Mutating an antibody Fv against a mannitol-specific enzyme IIA

The starting design was an antibody Fv modelled against the mannitol-specific phosphotransferase enzyme IIA component of Lacticaseibacillus paracasei, with loops from both chains resting on the target.

Target sequence: MKGLDVKTIKLGQEAKTKEEAIRQAGQLLVDNGNVEPAYIDSMLDRNRDVSVYMGNFIAIPHGTEAGMKYIKSTAISIVQYPWGVDWSDDPADENLVTVVFGIAGLNGEHLKLLSQIALYCSDVENVQKLADAQTPEEIVNLLKEVE

Starting design: VH: QVQLVQSGAEVKKPGSSVKVSCKASGGTFTNLYVSWVRQAPGQGLEWMGWINTNDGDTNYAQKFQGRVIITADESSNTAYMELNSLKSEDTAVYYCAKMSGPSVLSSSSSSSGAFDIWGQGTMVTVSS VL: DIVLTQTPLSLPVSLGDQASISCRSSQSLVRLFGNTFLHWYLQKPGQSPKLLIYKVSNRASGVPDRFSGSGSGTDFTLKISRVEAEDLGVYFCSQNHPGYPLTFGAGTKLELK

Predicted starting complex, target first:
Amino acid sequence: MKGLDVKTIKLGQEAKTKEEAIRQAGQLLVDNGNVEPAYIDSMLDRNRDVSVYMGNFIAIPHGTEAGMKYIKSTAISIVQYPWGVDWSDDPADENLVTVVFGIAGLNGEHLKLLSQIALYCSDVENVQKLADAQTPEEIVNLLKEVE
Amino acid sequence: QVQLVQSGAEVKKPGSSVKVSCKASGGTFTNLYVSWVRQAPGQGLEWMGWINTNDGDTNYAQKFQGRVIITADESSNTAYMELNSLKSEDTAVYYCAKMSGPSVLSSSSSSSGAFDIWGQGTMVTVSS
Amino acid sequence: DIVLTQTPLSLPVSLGDQASISCRSSQSLVRLFGNTFLHWYLQKPGQSPKLLIYKVSNRASGVPDRFSGSGSGTDFTLKISRVEAEDLGVYFCSQNHPGYPLTFGAGTKLELK
């Protein structure tokens, strides 16, 4: 999985809103030098357009096409939310998120990253392993299996 | 199973500081949070704060804000609690406790969000 | 801060009695979709606290089935169906609801009459 690095993985985090979670995941990419700060606004815009909730307790914040100019390198951030984040737009929804993948991909590489995350997280037991991980290295080791 | 082993009892004068250690043995800190909880003689449990052992972020109870410093050394599997400007009312047993990483997806005790492993306690006596 | 109120503060029993301990929260402890981080600990004399019940009703490893937890929202109960000598000590409820400082109830001392 390209752009996977312990430097952009945070465990045991809290967010009051999905917007806060998107900012946290995007800020890891900013701090690591993978994206410009304006990419975070693009990630928020993308979620407002069509929710970045992917099912099975995960969300995949990524930017709009217009925001691709803010990407310097392909990378993934991963933020673990043990208490959960509400990703519902409709009160009838129960869109619980425990793992957030912030995605920046050069040259269409984001599509491959999205596909790899979808494959791994299609099994809820795999999402549970990510949600129960106790070190960033454990997350990297789990996701290397997808390659 | 991880065990938490704390440093020995201490007798301190008012105005001094104490630093209590909490070492994980039989593994690493497998849950993300290490908390410190104290108990004055004949009293209940009082949460002091926690540290996220992966990033060093701390959260302190307001009562201790400015007097307590919680740290962790990942290389030695040891967490520390330092309490400054000691007063006689700080006489207590100080516990470290590991909070199992809470998970809304799991019903196991290892994902409970509870303090599933406690140190043996460290008596700190502040005597004038 | 979330205040946990335990009643009674002292519970005298005879061995073999049923015991019931209440923990009431100053606000709802329901996390997303019914999750509740309300826990019970037993502190026996001269010992560290030990986890007894987690997430309202789940027994920790090695805890006998005579212990049960129940409740929701703001009202929680710990029951012991038949008190044994090893059950004597102080029972604490605790919460770690996200966004709030962790708190304990004041404790309920289970003791012989």

Residues are numbered sequentially along each chain, not by an antibody scheme. Every structure and every effect on binding described here came from computation rather than experiment.

Target W83 lay among heavy-chain Y33, W50, M99, P102 and V104 and light-chain F37 and P98. On one side, CDR-H2 made polar contacts with the target segment from K10 to Q13. On another, CDR-L1 reached target E94 and L96. The long CDR-H3 extended to target F57, T98, Q128 and D132. Each step was made from, and compared with, the best design so far, called the baseline.

Step 1 combined light-chain L32G, F37I and P98Y, and the variant was predicted to bind more tightly than the starting design. Y98 kept the proline's contact with target W83 and added hydrogen bonds to the target backbone at A15 and K16, which a proline side chain cannot make. I37 still lay against target W83, whereas G32 gave up most of the leucine's packing. Heavy-chain N52 and N54 also gained bonds to the target backbone. No one mutation could be credited, and all three entered the baseline.

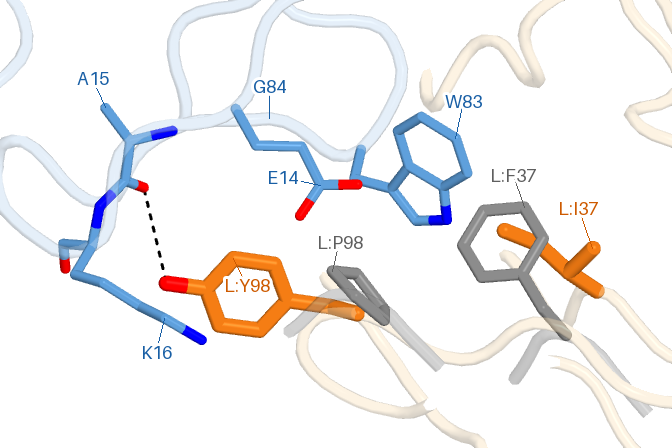
Light-chain P98Y and F37I near target A15, K16 and W83, with old side chains in gray, new ones in orange and target residues in blue. Throughout, dashed lines are the polar contacts of just the one model drawn; the text counts only contacts that most of the models share.

Step 2 made heavy-chain S111T, and predicted binding was far looser. The serine had formed a hydrogen bond to target D132, but the variant could not be placed reliably. Threonine retains the hydroxyl, so its extra methyl group may have crowded the site or altered the loop. Serine stayed.

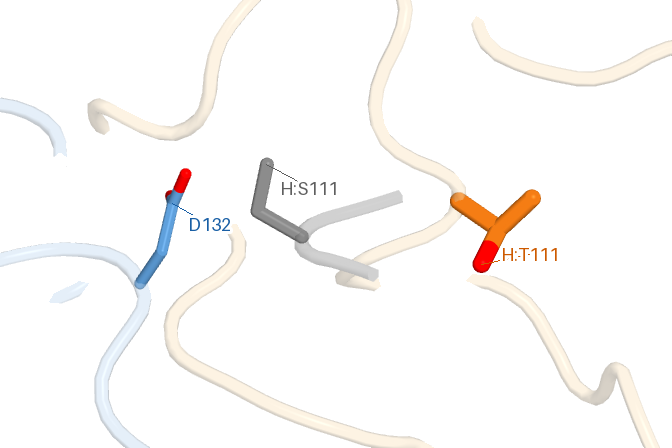
Heavy-chain S111T beside target D132, laid onto the earlier design's pose.

In step 3, the outcome of heavy-chain L105S was a large predicted loss of binding. The leucine had rested against target F57, T98, V127 and Q128, and without it no dependable binding mode emerged. A small polar side chain probably could not cover this largely nonpolar patch. The mutation was dropped.

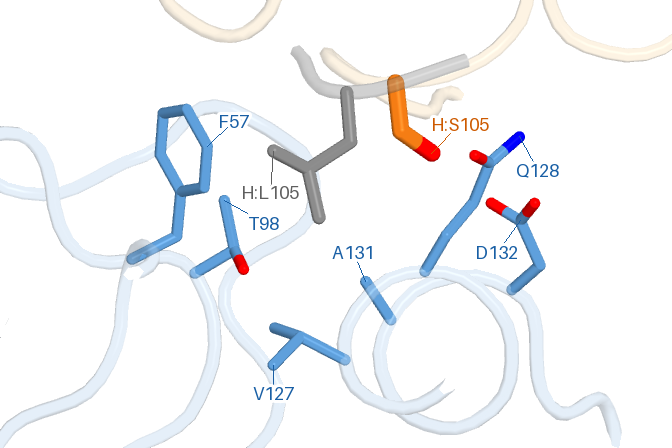
Heavy-chain L105S with target F57, T98, V127 and Q128.

Step 4 set heavy-chain V104I, L105F and S108G against the baseline, and the baseline held a large predicted advantage. V104 had contacted target W83, L96 and T98, L105 had covered the patch at target F57, and S108 had only grazed target D132. The larger side chains may not have fitted, or glycine may have loosened the loop, but the variant's uncertain placement left the cause open. None was kept.

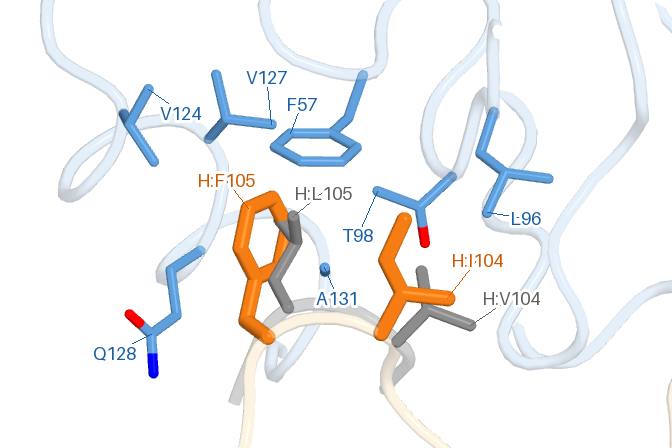
Heavy-chain L105F and V104I near target F57, L96, T98 and V127.

Introducing light-chain F33Y in step 5 was predicted to leave binding about the same. The ring still met target F57, and it now also lay against target E94 and hydrogen-bonded to its backbone. The new bond may merely have repaid the cost of removing water from the hydroxyl. The baseline was unchanged.

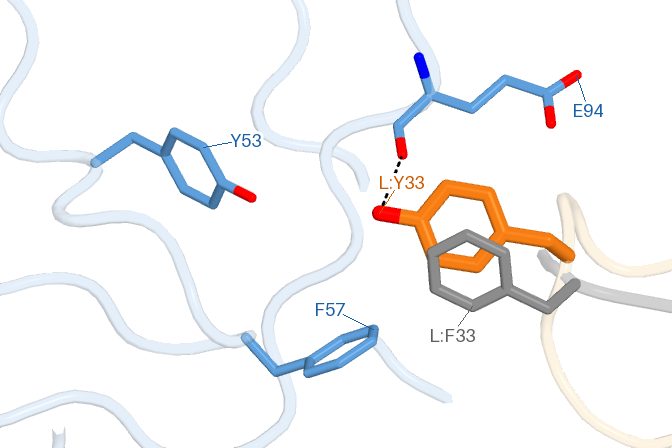
Light-chain F33Y with target Y53, F57 and E94.

Step 6 combined heavy-chain N52A and S106F with light-chain R31N, and the variant was expected to bind far more loosely. N52 had bonded to the target backbone at L11 and G12, R31 had done so at W83 and G84, and S106 had only brushed target D132. The variant found no clear orientation. Lost hydrogen bonds or the added bulk could each have been responsible, and the set was discarded.

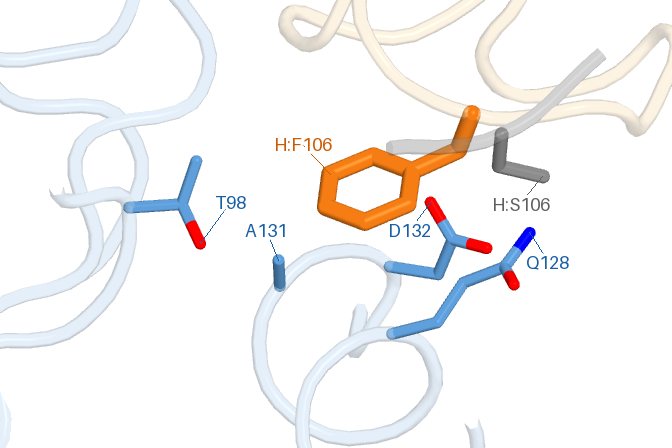
Heavy-chain S106F near target Q128, A131 and D132.

Step 7 made heavy-chain D55L, and modelled binding was much weaker. The aspartate had formed a salt bridge with target K10 and a hydrogen bond with target Q13. Leucine is similar in size but can make neither, which plausibly explained why no reliable complex was obtained. Aspartate stayed.

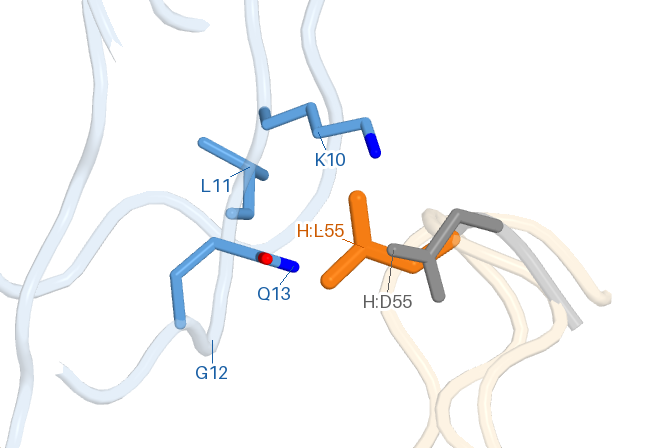
Heavy-chain D55L near target K10 and Q13, laid onto the earlier design's pose.

In step 8, the outcome of heavy-chain W50N was a predicted loss of binding. The tryptophan had lain against target W83, whereas the shorter asparagine made no lasting contact. Heavy-chain L32 and Y33 also lost their contacts with target L11 and G12, respectively. New polar contacts elsewhere, including a salt bridge from heavy-chain D57 to target K10, apparently did not compensate. Tryptophan was retained.

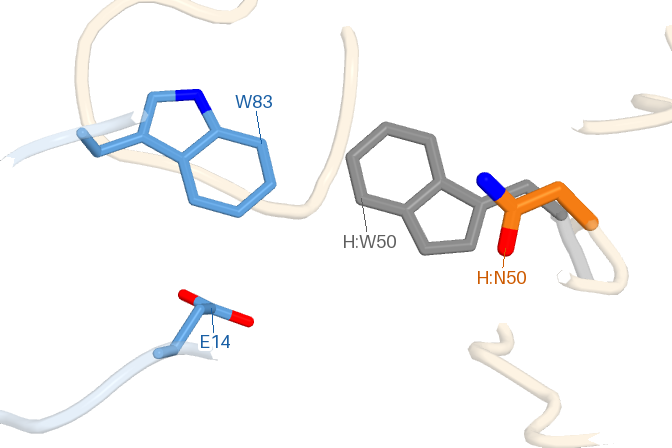
Heavy-chain W50N with target E14 and W83.

Step 9 compared light-chain F33R with the baseline, and the predicted advantage went to the variant. Contact with target F57 gave way to a salt bridge with target E94. Since tyrosine had reached the same glutamate without benefit, the positive charge was a likely contributor. Other contacts shifted too: heavy-chain G101, S103 and S106 engaged target Q134, A131 and D132, respectively, while the losses included the contact of heavy-chain M99 with target W83. F33R joined the baseline.

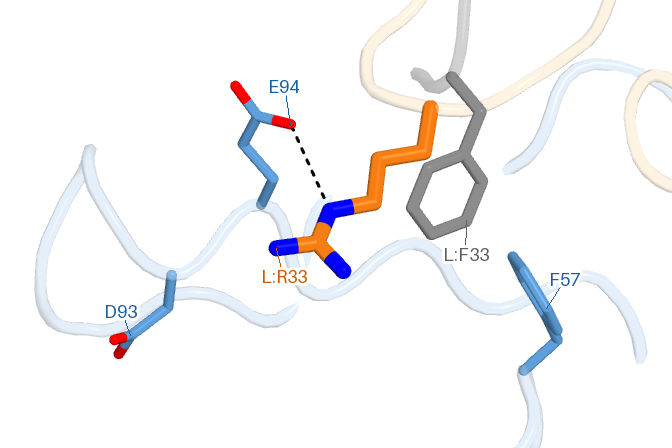
Light-chain F33R with target F57, D93 and E94.

Introducing light-chain N96I in step 10 was predicted to lower binding sharply. The asparagine had sat against target W83 and bonded to it through its own backbone. The variant's position was uncertain, but a branched side chain may have disturbed that close backbone approach. The mutation was dropped.

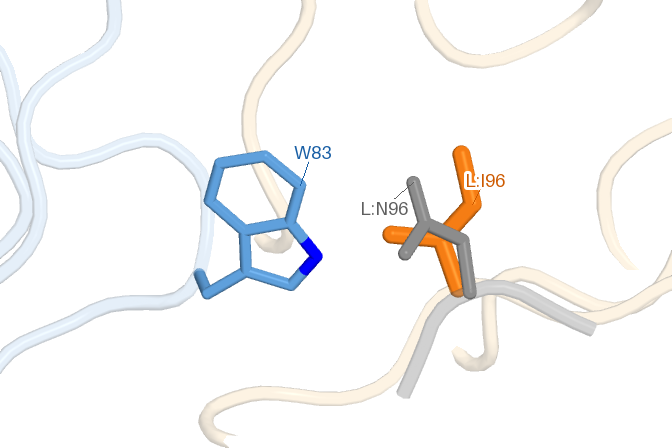
Light-chain N96I beside target W83, laid onto the earlier design's pose.

Step 11 combined heavy-chain Y33F and G101K with light-chain Y98H, and the variant was predicted to be looser than the baseline. F33 contacted target G12 and W83 but, lacking the hydroxyl, lost the bond to the G12 backbone. K101 traded a backbone bond to target Q134 for contacts with target Q80, P82 and A133. H98 lost the tyrosine's hold on target A15 and W83, and heavy-chain V104 lost its backbone bond to target P82. The losses seemed to outweigh the gains, although no single mutation could be blamed. The baseline stood.

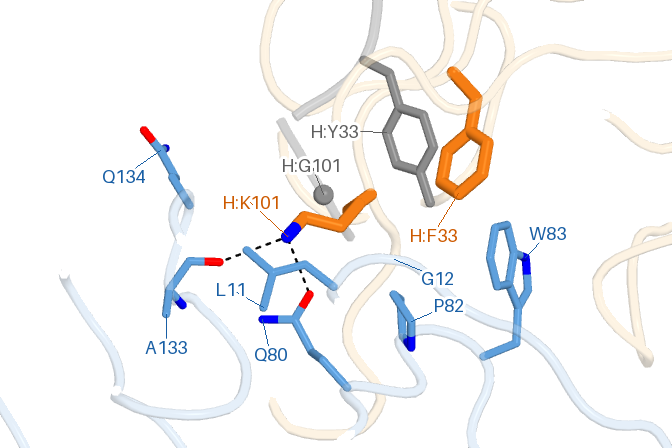
Heavy-chain G101K and Y33F near target G12, Q80, P82, W83 and A133.

Step 12 made heavy-chain N52D, and computed binding was far looser, with no trustworthy arrangement of the complex. The asparagine had bonded to the backbone of target L11, probably by donating a hydrogen to its carbonyl. A charged aspartate has nearly the same shape but cannot act as that donor. Asparagine stayed.

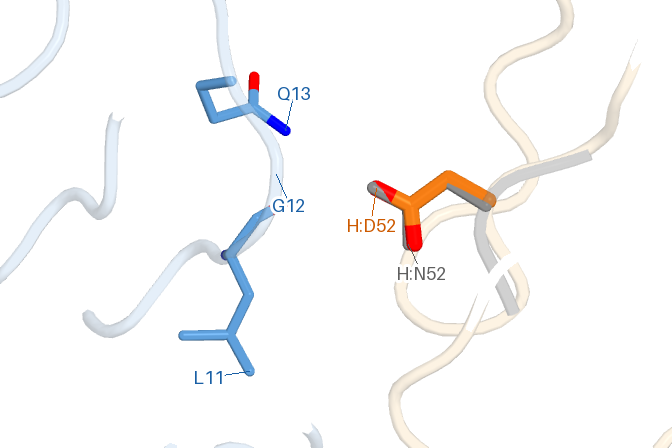
Heavy-chain N52D near target L11, G12 and Q13, laid onto the earlier design's pose.

In step 13, the outcome of heavy-chain L105M was a predicted gain in binding. In this baseline, leucine contacted target F57, V127 and Q128. Methionine kept these and also reached target T98 and A131. Its flexible, unbranched chain probably followed the surface more closely while supplying the nonpolar bulk that serine had lacked. L105M was carried forward.

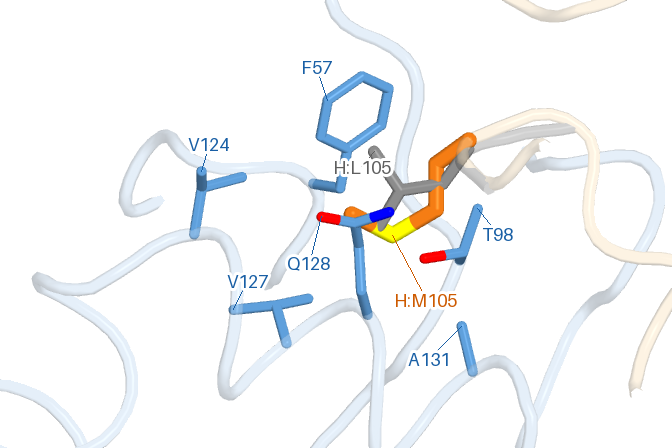
Heavy-chain L105M with target F57, T98, V127, Q128 and A131.

Step 14 set heavy-chain L32F and P102R and light-chain R33S against the baseline, and the prediction strongly favored the baseline. L32 had contacted target L11 and Q134, and P102 had nestled against target P82 and W83. R33, in this baseline, had bonded to the backbone of target E94. The variant could not be positioned with confidence. Crowding, a less rigid CDR-H3 or serine's short reach could each have contributed, and none of the mutations was kept.

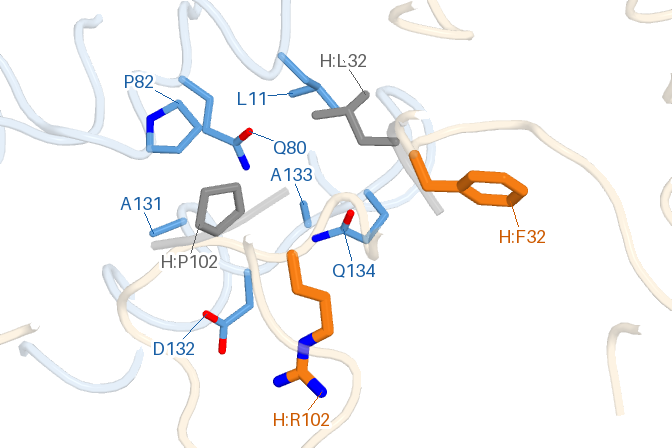
Heavy-chain L32F and P102R near target L11, P82 and Q134, laid onto the earlier design's pose.

Introducing light-chain R33D in step 15 was predicted to lower binding greatly. Arginine had bonded to the backbone of target E94, and the variant yielded no convincing complex. Aspartate could not donate that bond and was probably repelled by the glutamate, consistent with the earlier benefit of a positive charge here. Arginine stayed.

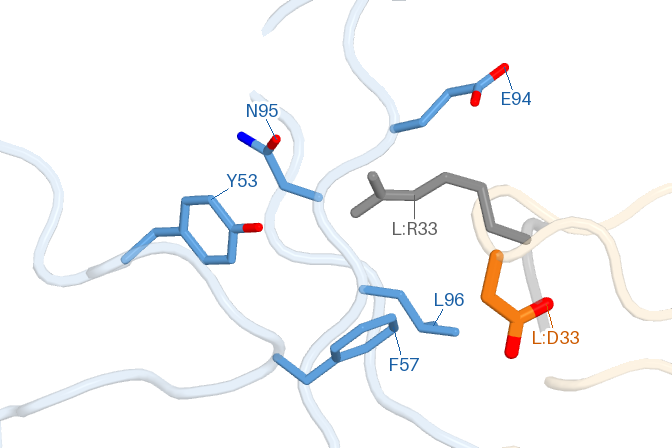
Light-chain R33D with target F57, E94 and L96.

The best design was therefore the one from step 13, carrying light-chain L32G, F33R, F37I and P98Y and heavy-chain L105M. It was predicted to bind far better than the starting design, and its interface was modelled with confidence.

Final design: VH: QVQLVQSGAEVKKPGSSVKVSCKASGGTFTNLYVSWVRQAPGQGLEWMGWINTNDGDTNYAQKFQGRVIITADESSNTAYMELNSLKSEDTAVYYCAKMSGPSVMSSSSSSSGAFDIWGQGTMVTVSS VL: DIVLTQTPLSLPVSLGDQASISCRSSQSLVRGRGNTILHWYLQKPGQSPKLLIYKVSNRASGVPDRFSGSGSGTDFTLKISRVEAEDLGVYFCSQNHYGYPLTFGAGTKLELK

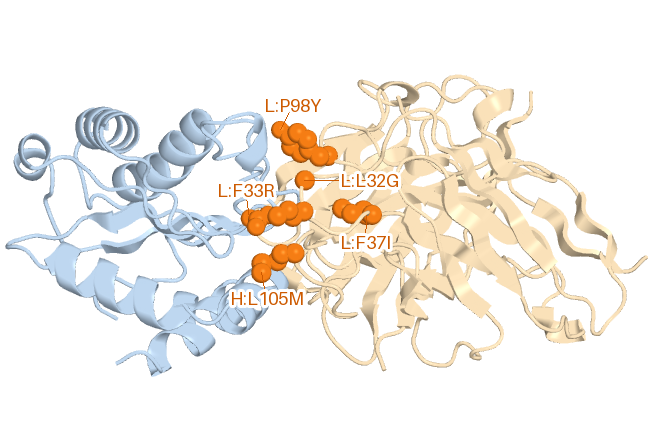
The whole final complex, with the target in pale blue, the binder in pale orange and side chains that differ from the start as orange spheres.

Taken together, the predictions favored a binder that enclosed target W83, using heavy-chain W50, P102 and V104 and light-chain I37, N96 and Y98. Single mutations supported the large aromatic at heavy-chain 50 and the asparagine at light-chain 96, whereas light-chain G32, I37 and Y98 were favored only as a group. The patch around target F57 and V127 suited a flexible hydrophobic side chain at heavy-chain 105, with methionine the best of those tried.

Around this packing, the predictions favored complementary charges: aspartate at heavy-chain 55 facing target K10, and arginine at light-chain 33 near target E94. They also favored a neutral amide at heavy-chain 52 for the target L11 backbone and a small serine at heavy-chain 111 for target D132. They argued against small polar replacements at heavy-chain 50 and 105, acids at heavy-chain 52 and light-chain 33, and nonpolar replacements at heavy-chain 55 and light-chain 96. Even seemingly conservative mutations, such as heavy-chain S111T and N52D, carried large predicted costs.